Side-chain changes in a minibinder against RsfS

The target was ribosomal silencing factor RsfS.

Target sequence: MQGKALQEFVIDKIDDLKGQDIVTIDVQGKSSITDFMIICTGTSTRHVTSIAEHVEQESRAAGLMPLGIEGKSAADWVVVDLGDVIVHVMQEESRQLYELEKLWG

Starting binder: SEEEEALRRYERILEIYEENPDLEFTEEEIREIKSLSLKVYRLWIKLYKKEGKPIPKEKAERMQKLNKRYREALER

All structures and effects described here came from computation, and none was measured in an experiment.

1. R42M+Q64R ranked better than the starting design. In the binder's second helix, Met42 lay against the target's Glu70, Trp77 and Val79, as arginine had, and may have suited the two hydrophobic residues better. In the third helix, Gln64 had touched the target's Ser32 and Ile33, whereas Arg64 met Ile33 and Thr34 and formed a salt bridge with Asp35. Binder Tyr48 also gained contact with target Leu103. Either change could have been responsible, and both were kept in the current lead.

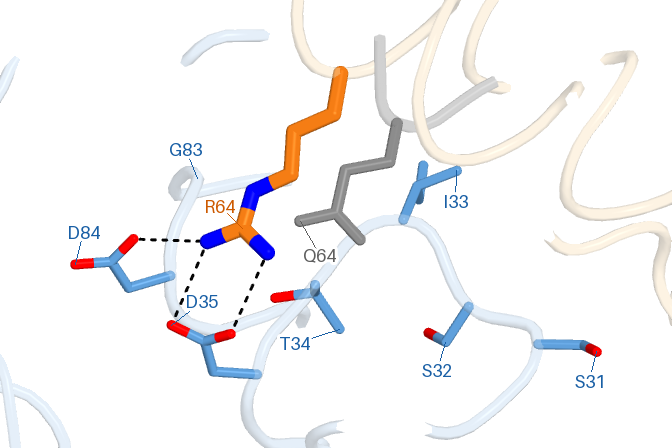
Q64R beside target Ser32, Ile33, Thr34 and Asp35, with the old side chain gray, the new one orange and target residues blue. Dashes in these pictures mark polar contacts in a single prediction; a bond that most other predictions lack is treated as absent in the text.

2. S35D+K46V was predicted to be very damaging. In the current lead's second helix, Ser35 hydrogen-bonded to target Glu70, and Lys46 rested on target Trp77 and Tyr98. The new design could not be placed reliably. Aspartate may have repelled Glu70, and valine may have been too short to reach the aromatic rings. Neither change was kept.

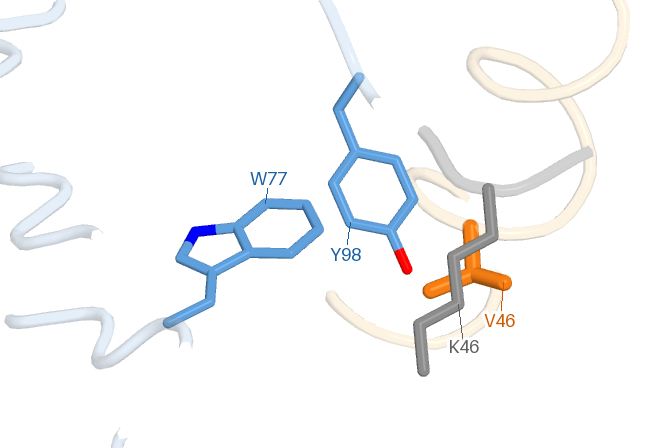
K46V with target Trp77 and Tyr98.

3. L38Y+K46R ranked far worse than the current lead. Binder Leu38, in the second helix, had fitted against the target's strand residues Gly68, Ile69, Glu70 and Asp81. No dependable binding arrangement emerged. Tyrosine was perhaps too bulky there, although arginine at binder position 46, with the same charge as lysine but a broader tip, could also have interfered.

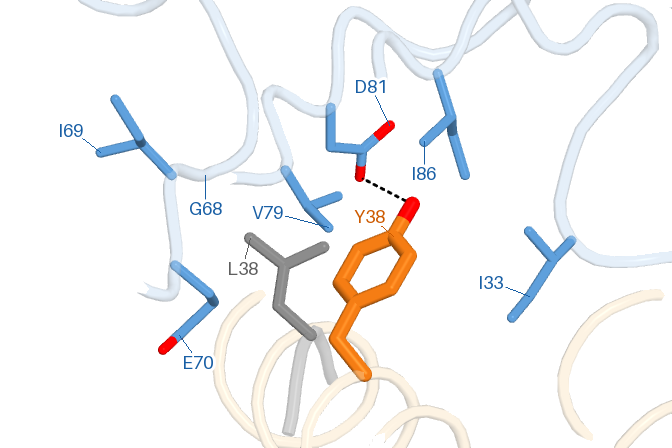
L38Y among target Gly68, Ile69, Glu70 and Asp81.

4. K39N+K46L also ranked far worse, and its position on the target was uncertain. The binder gave up lysines that had touched target Glu70, from position 39, and target Trp77 and Tyr98, from position 46. Lysine offers a long hydrocarbon stem and a positive tip, so the loss of reach or charge at either site could have mattered.

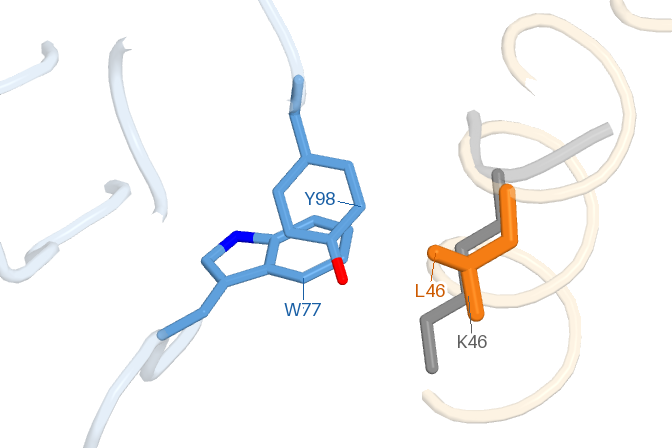
K46L next to target Trp77 and Tyr98.

5. L38K+R64Q was predicted to be damaging, and the binder sat differently on the target. Lys38 formed a salt bridge with target Asp81, hydrogen-bonded to the Gly83 backbone and touched Ile33, but left Gly68, Ile69 and Glu70. Binder Gln64 lacked the bridge to target Asp35 and lay against Lys30 and Trp104 instead. The new salt bridge apparently did not repay what was lost, and the current lead stood.

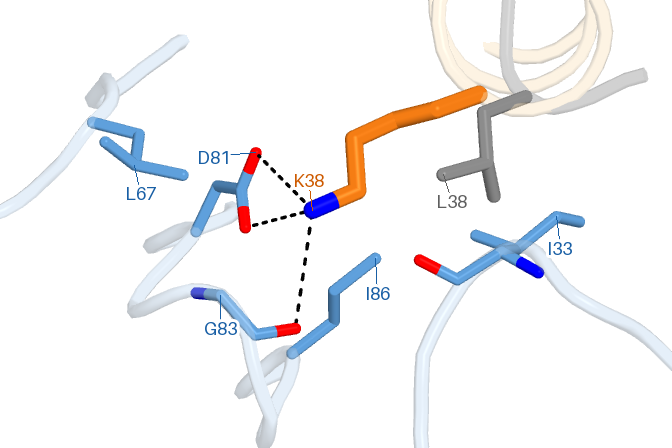
L38K near target Ile33, Asp81 and Gly83, with the old binder laid onto the new pose.

6. With Y41F+A60R, the design ranked far worse. Tyr41, in the binder's second helix, had contacted target Ile33, Ile86 and His88, hydrogen-bonding to the histidine, while Ala60 in the third helix sat against target Ser32. Phenylalanine lacks the hydroxyl for that bond, and arginine may have crowded the target loop, but there was no trustworthy complex in which to check either idea.

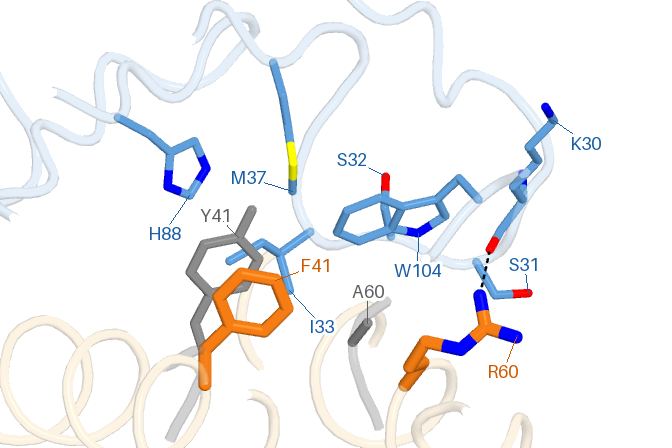
Y41F+A60R with target Ser32, Ile33 and His88.

7. The prediction for S35Y+A60I was strongly damaging, with no settled placement of the binder. Both changes enlarged small residues at the interface: Ser35, which had bonded to target Glu70, and Ala60, beside target Ser32. Lack of room at either site was a plausible cause.

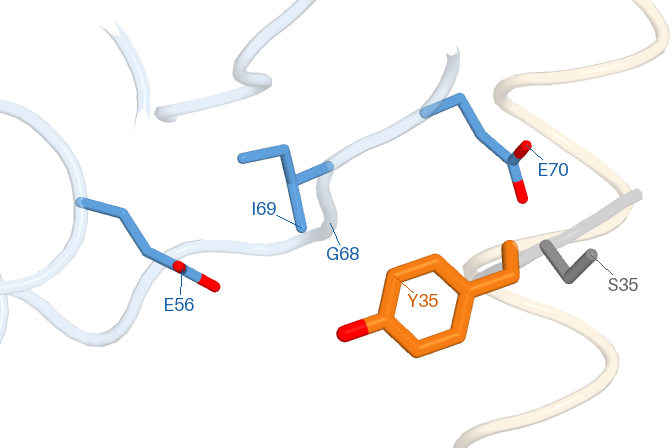
S35Y near target Gly68, Ile69 and Glu70, with the variant laid onto the earlier design's pose.

8. N67L+R71I ranked worse than the current lead. In the binder's third helix, Asn67 had only grazed target Leu67 and Asp81, and Arg71 had leaned on that same leucine. Hydrophobic replacements might seem to suit a leucine neighbor, yet the resulting arrangement was uncertain. The nearby acid and backbone groups may have favored polar partners.

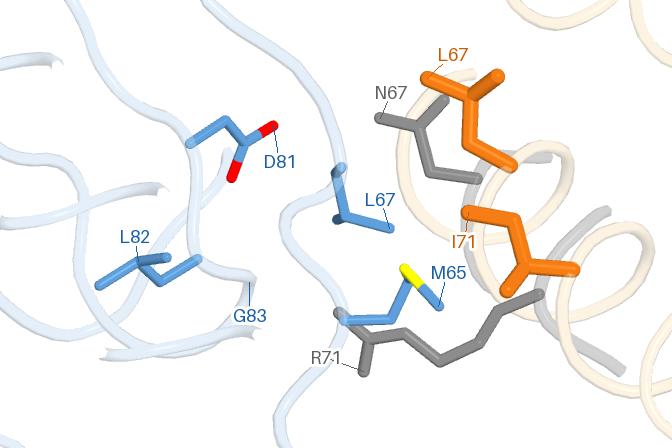
N67L+R71I near target Met65, Leu67 and Asp81, superimposed on the earlier design's pose.

9. K57E+N67R was predicted to be advantageous. Where asparagine had hardly reached the target, binder Arg67 formed a salt bridge with Asp81 and hydrogen bonds to the backbone of Ile33 and Gly83. Earlier in the third helix, Lys57 had touched target Ser31, whereas Glu57 bonded to the side chain and backbone of target Ser32. Binder Glu61 also met that serine, while binder Arg64 and Arg71 gained bonds to the target backbone at Ser32 and Met65, respectively. This polar network probably explained the gain, though neither change was tested alone. The design became the current lead.

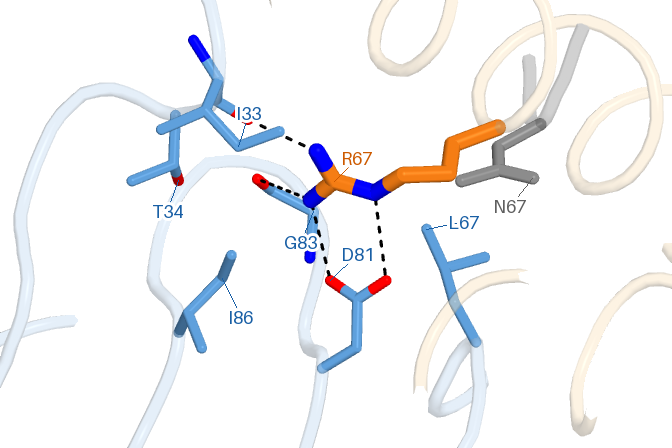
N67R with target Ile33, Asp81 and Gly83.

10. M42E+E57K ranked far worse and yielded no reliable complex. It removed the glutamate that bonded to target Ser32 and put a negative charge where binder Met42 had met target Glu70, Trp77 and Val79. Because earlier leads had accommodated Lys57, the likelier culprit was Glu42, an acid facing another acid and a hydrophobic patch.

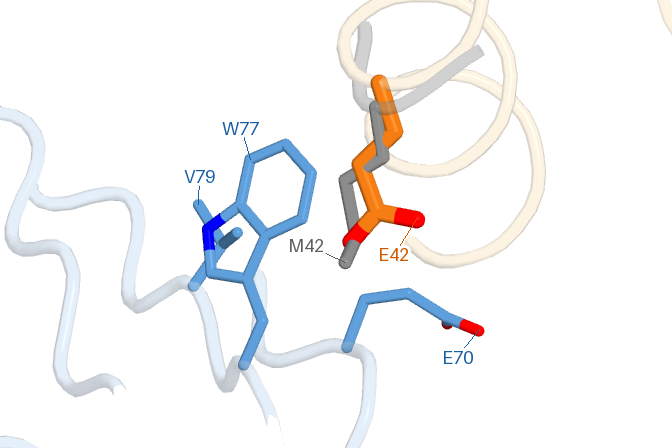
M42E facing target Glu70, Trp77 and Val79.

11. E61D+R71V was predicted to be damaging. Binder Asp61 still touched target Ser32, as glutamate had. Val71 preserved the contact with target Leu67 but lost arginine's hydrogen bonds to the backbone of Met65 and Leu82. A valine side chain cannot make such bonds, which probably accounted for the decline.

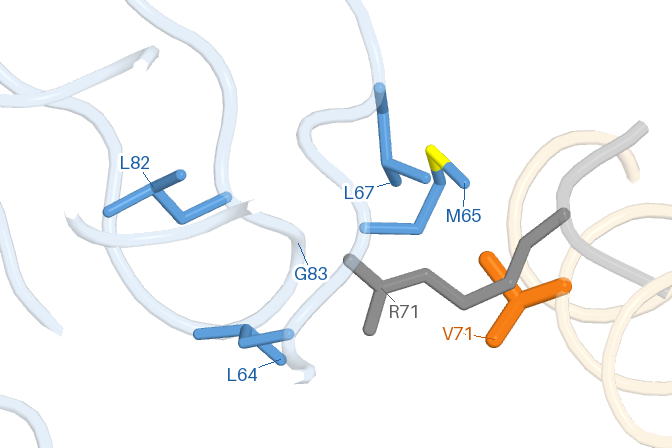
R71V beside target Met65, Leu67 and Leu82.

12. R64Y+R71L ranked far worse than the current lead. Binder Arg64 had formed salt bridges with target Asp35 and Asp84 and bonded to the Ser32 backbone, whereas tyrosine merely rested on Ser32 and Ile33. Binder Leu71 retained only the contact with target Leu67. Elsewhere, binder Tyr41 left target Val79, Glu57 lost its bond to the target's Ser32 backbone, and Ala60 lost contact with that serine. Replacing both arginines seemed to loosen the wider interface.

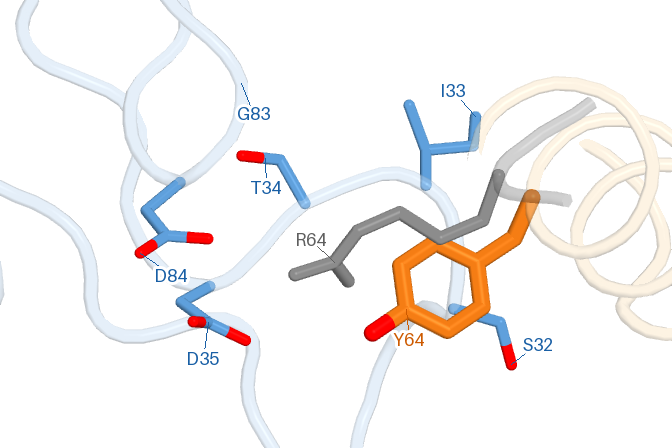
R64Y with target Ser32, Ile33, Asp35 and Asp84.

13. For K53F+R64Y, the prediction was damaging. Lys53, in a binder loop, had just brushed target Leu103, and phenylalanine found no consistent partner. Tyr64 touched only target Ile33, and binder Arg71 lost its bond to the target's Met65 backbone. The missing salt bridges at position 64 again offered the likeliest explanation.

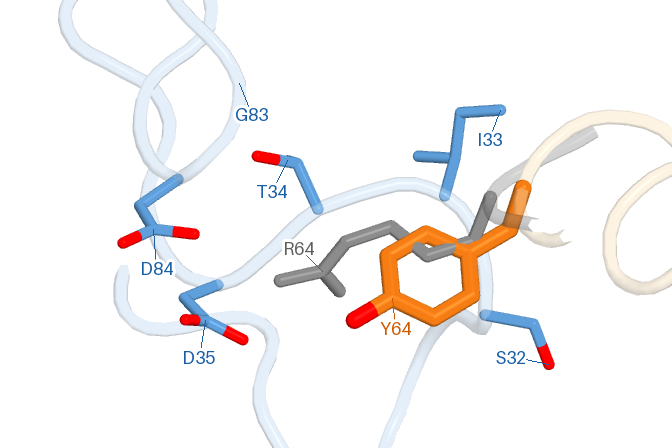
R64Y near target Ile33, Asp35 and Asp84.

14. P54L+R67Y ranked far worse, leaving the binder without a well-defined placement. Tyrosine could not reproduce the salt bridge from Arg67 to target Asp81, and may have forfeited the backbone bonds too. Binder Pro54 had scarcely contacted target Leu103, but its rigid ring might have helped shape the binder's loop.

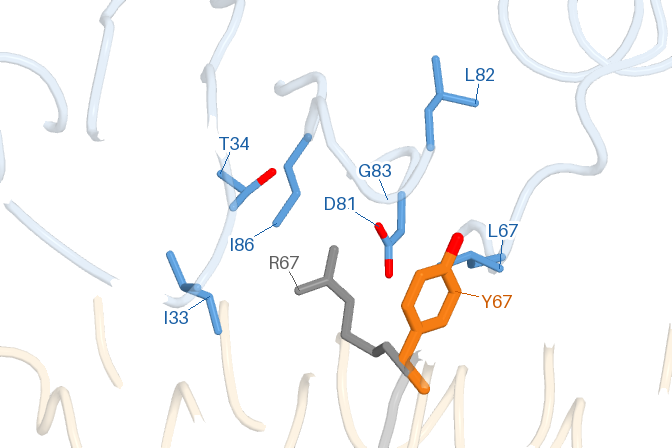
R67Y near target Ile33, Asp81 and Gly83, overlaid on the earlier design's pose.

15. K46F+A60N was predicted to be severely damaging. Phe46 kept target Tyr98 but lost Trp77, while Asn60 touched target Ser32 and Ile33 as alanine had. Binder Tyr41 lost target Val79 and its hydrogen bond to His88. Binder Arg71 exchanged its bond to target Met65 for contact with Gly83 and a bridge to Asp84, and binder Glu57 picked up target Ser31. These scattered effects suggested that the new side chains had nudged the helices out of their previous fit.

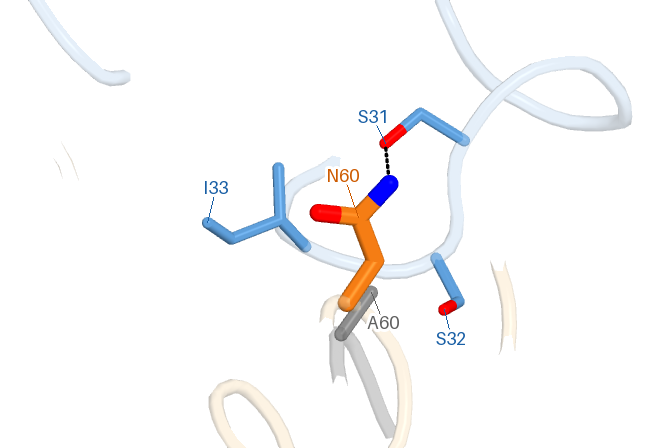
A60N against target Ser31, Ser32 and Ile33.

16. K34R+L38Q+E61K ranked better than the current lead. In the binder's second helix, Lys34 had simply touched target Leu67, whereas Arg34 hydrogen-bonded to the backbone of Pro66 and Leu67, despite approaching the like charge of target Arg60. Gln38 gave up target Ile69 but kept Gly68, Glu70 and Asp81, adding a hydrogen bond to the last. Lys61 touched target Ser32 as glutamate had, and binder Ile45 lost target Tyr98. The new hydrogen bonds plausibly outweighed the costs, though no single change could be credited. All three were kept.

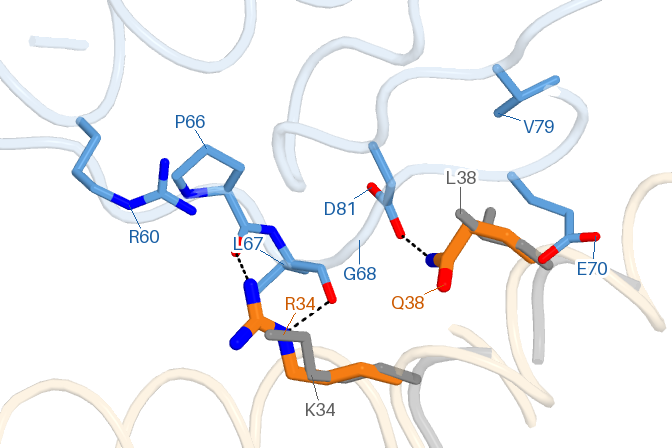
K34R+L38Q with target Arg60, Pro66, Leu67, Glu70 and Asp81.

That design was the best overall. Carrying K34R+L38Q+R42M+K57E+E61K+Q64R+N67R, it ranked far better than the start, and its interface was predicted with confidence.

Final binder: SEEEEALRRYERILEIYEENPDLEFTEEEIREIRSLSQKVYMLWIKLYKKEGKPIPEEKAKRMRKLRKRYREALER

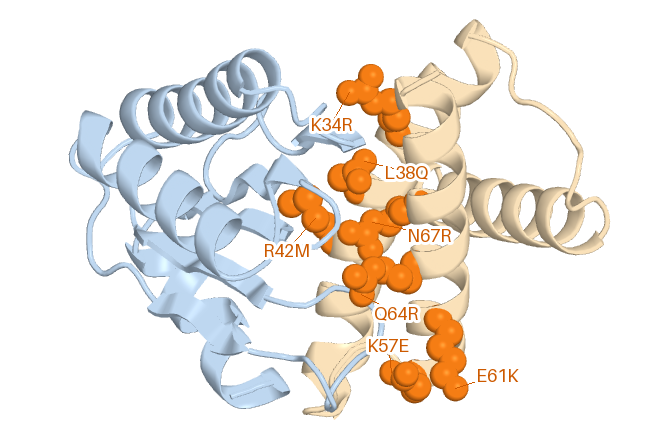
The whole final complex, with the target pale blue, the binder pale orange and side chains that differ from the start as orange spheres.

On the binder's second helix, the predictions favored close packing edged by hydrogen bonds. Tyr41 lay on target Ile33, Val79 and Ile86 and bonded to His88, while binder Met42, Ile45 and Lys46 gathered around target Trp77. Beside them, binder Gln38 bonded to target Asp81, Arg34 reached the target backbone, and Lys49 paired with target Glu99. On the third helix, they favored long, charged side chains: Arg64 for target Asp35 and Asp84, Arg67 for target Asp81, Arg71 for the target backbone, and Glu57 for target Ser32.

Because changes always came in groups, the warnings about individual binder positions remained inferences. The predictions disfavored hydrophobic or aromatic replacements for the arginines at 64, 67 and 71, larger residues at Ser35 or Ala60, tyrosine or lysine at 38, an acid at 42, and loss of the Tyr41 hydroxyl. Every design that replaced Lys46 ranked far worse. Overall, they favored preserving the packed center and surrounding it with polar side chains long enough to reach the target's acids and exposed backbone.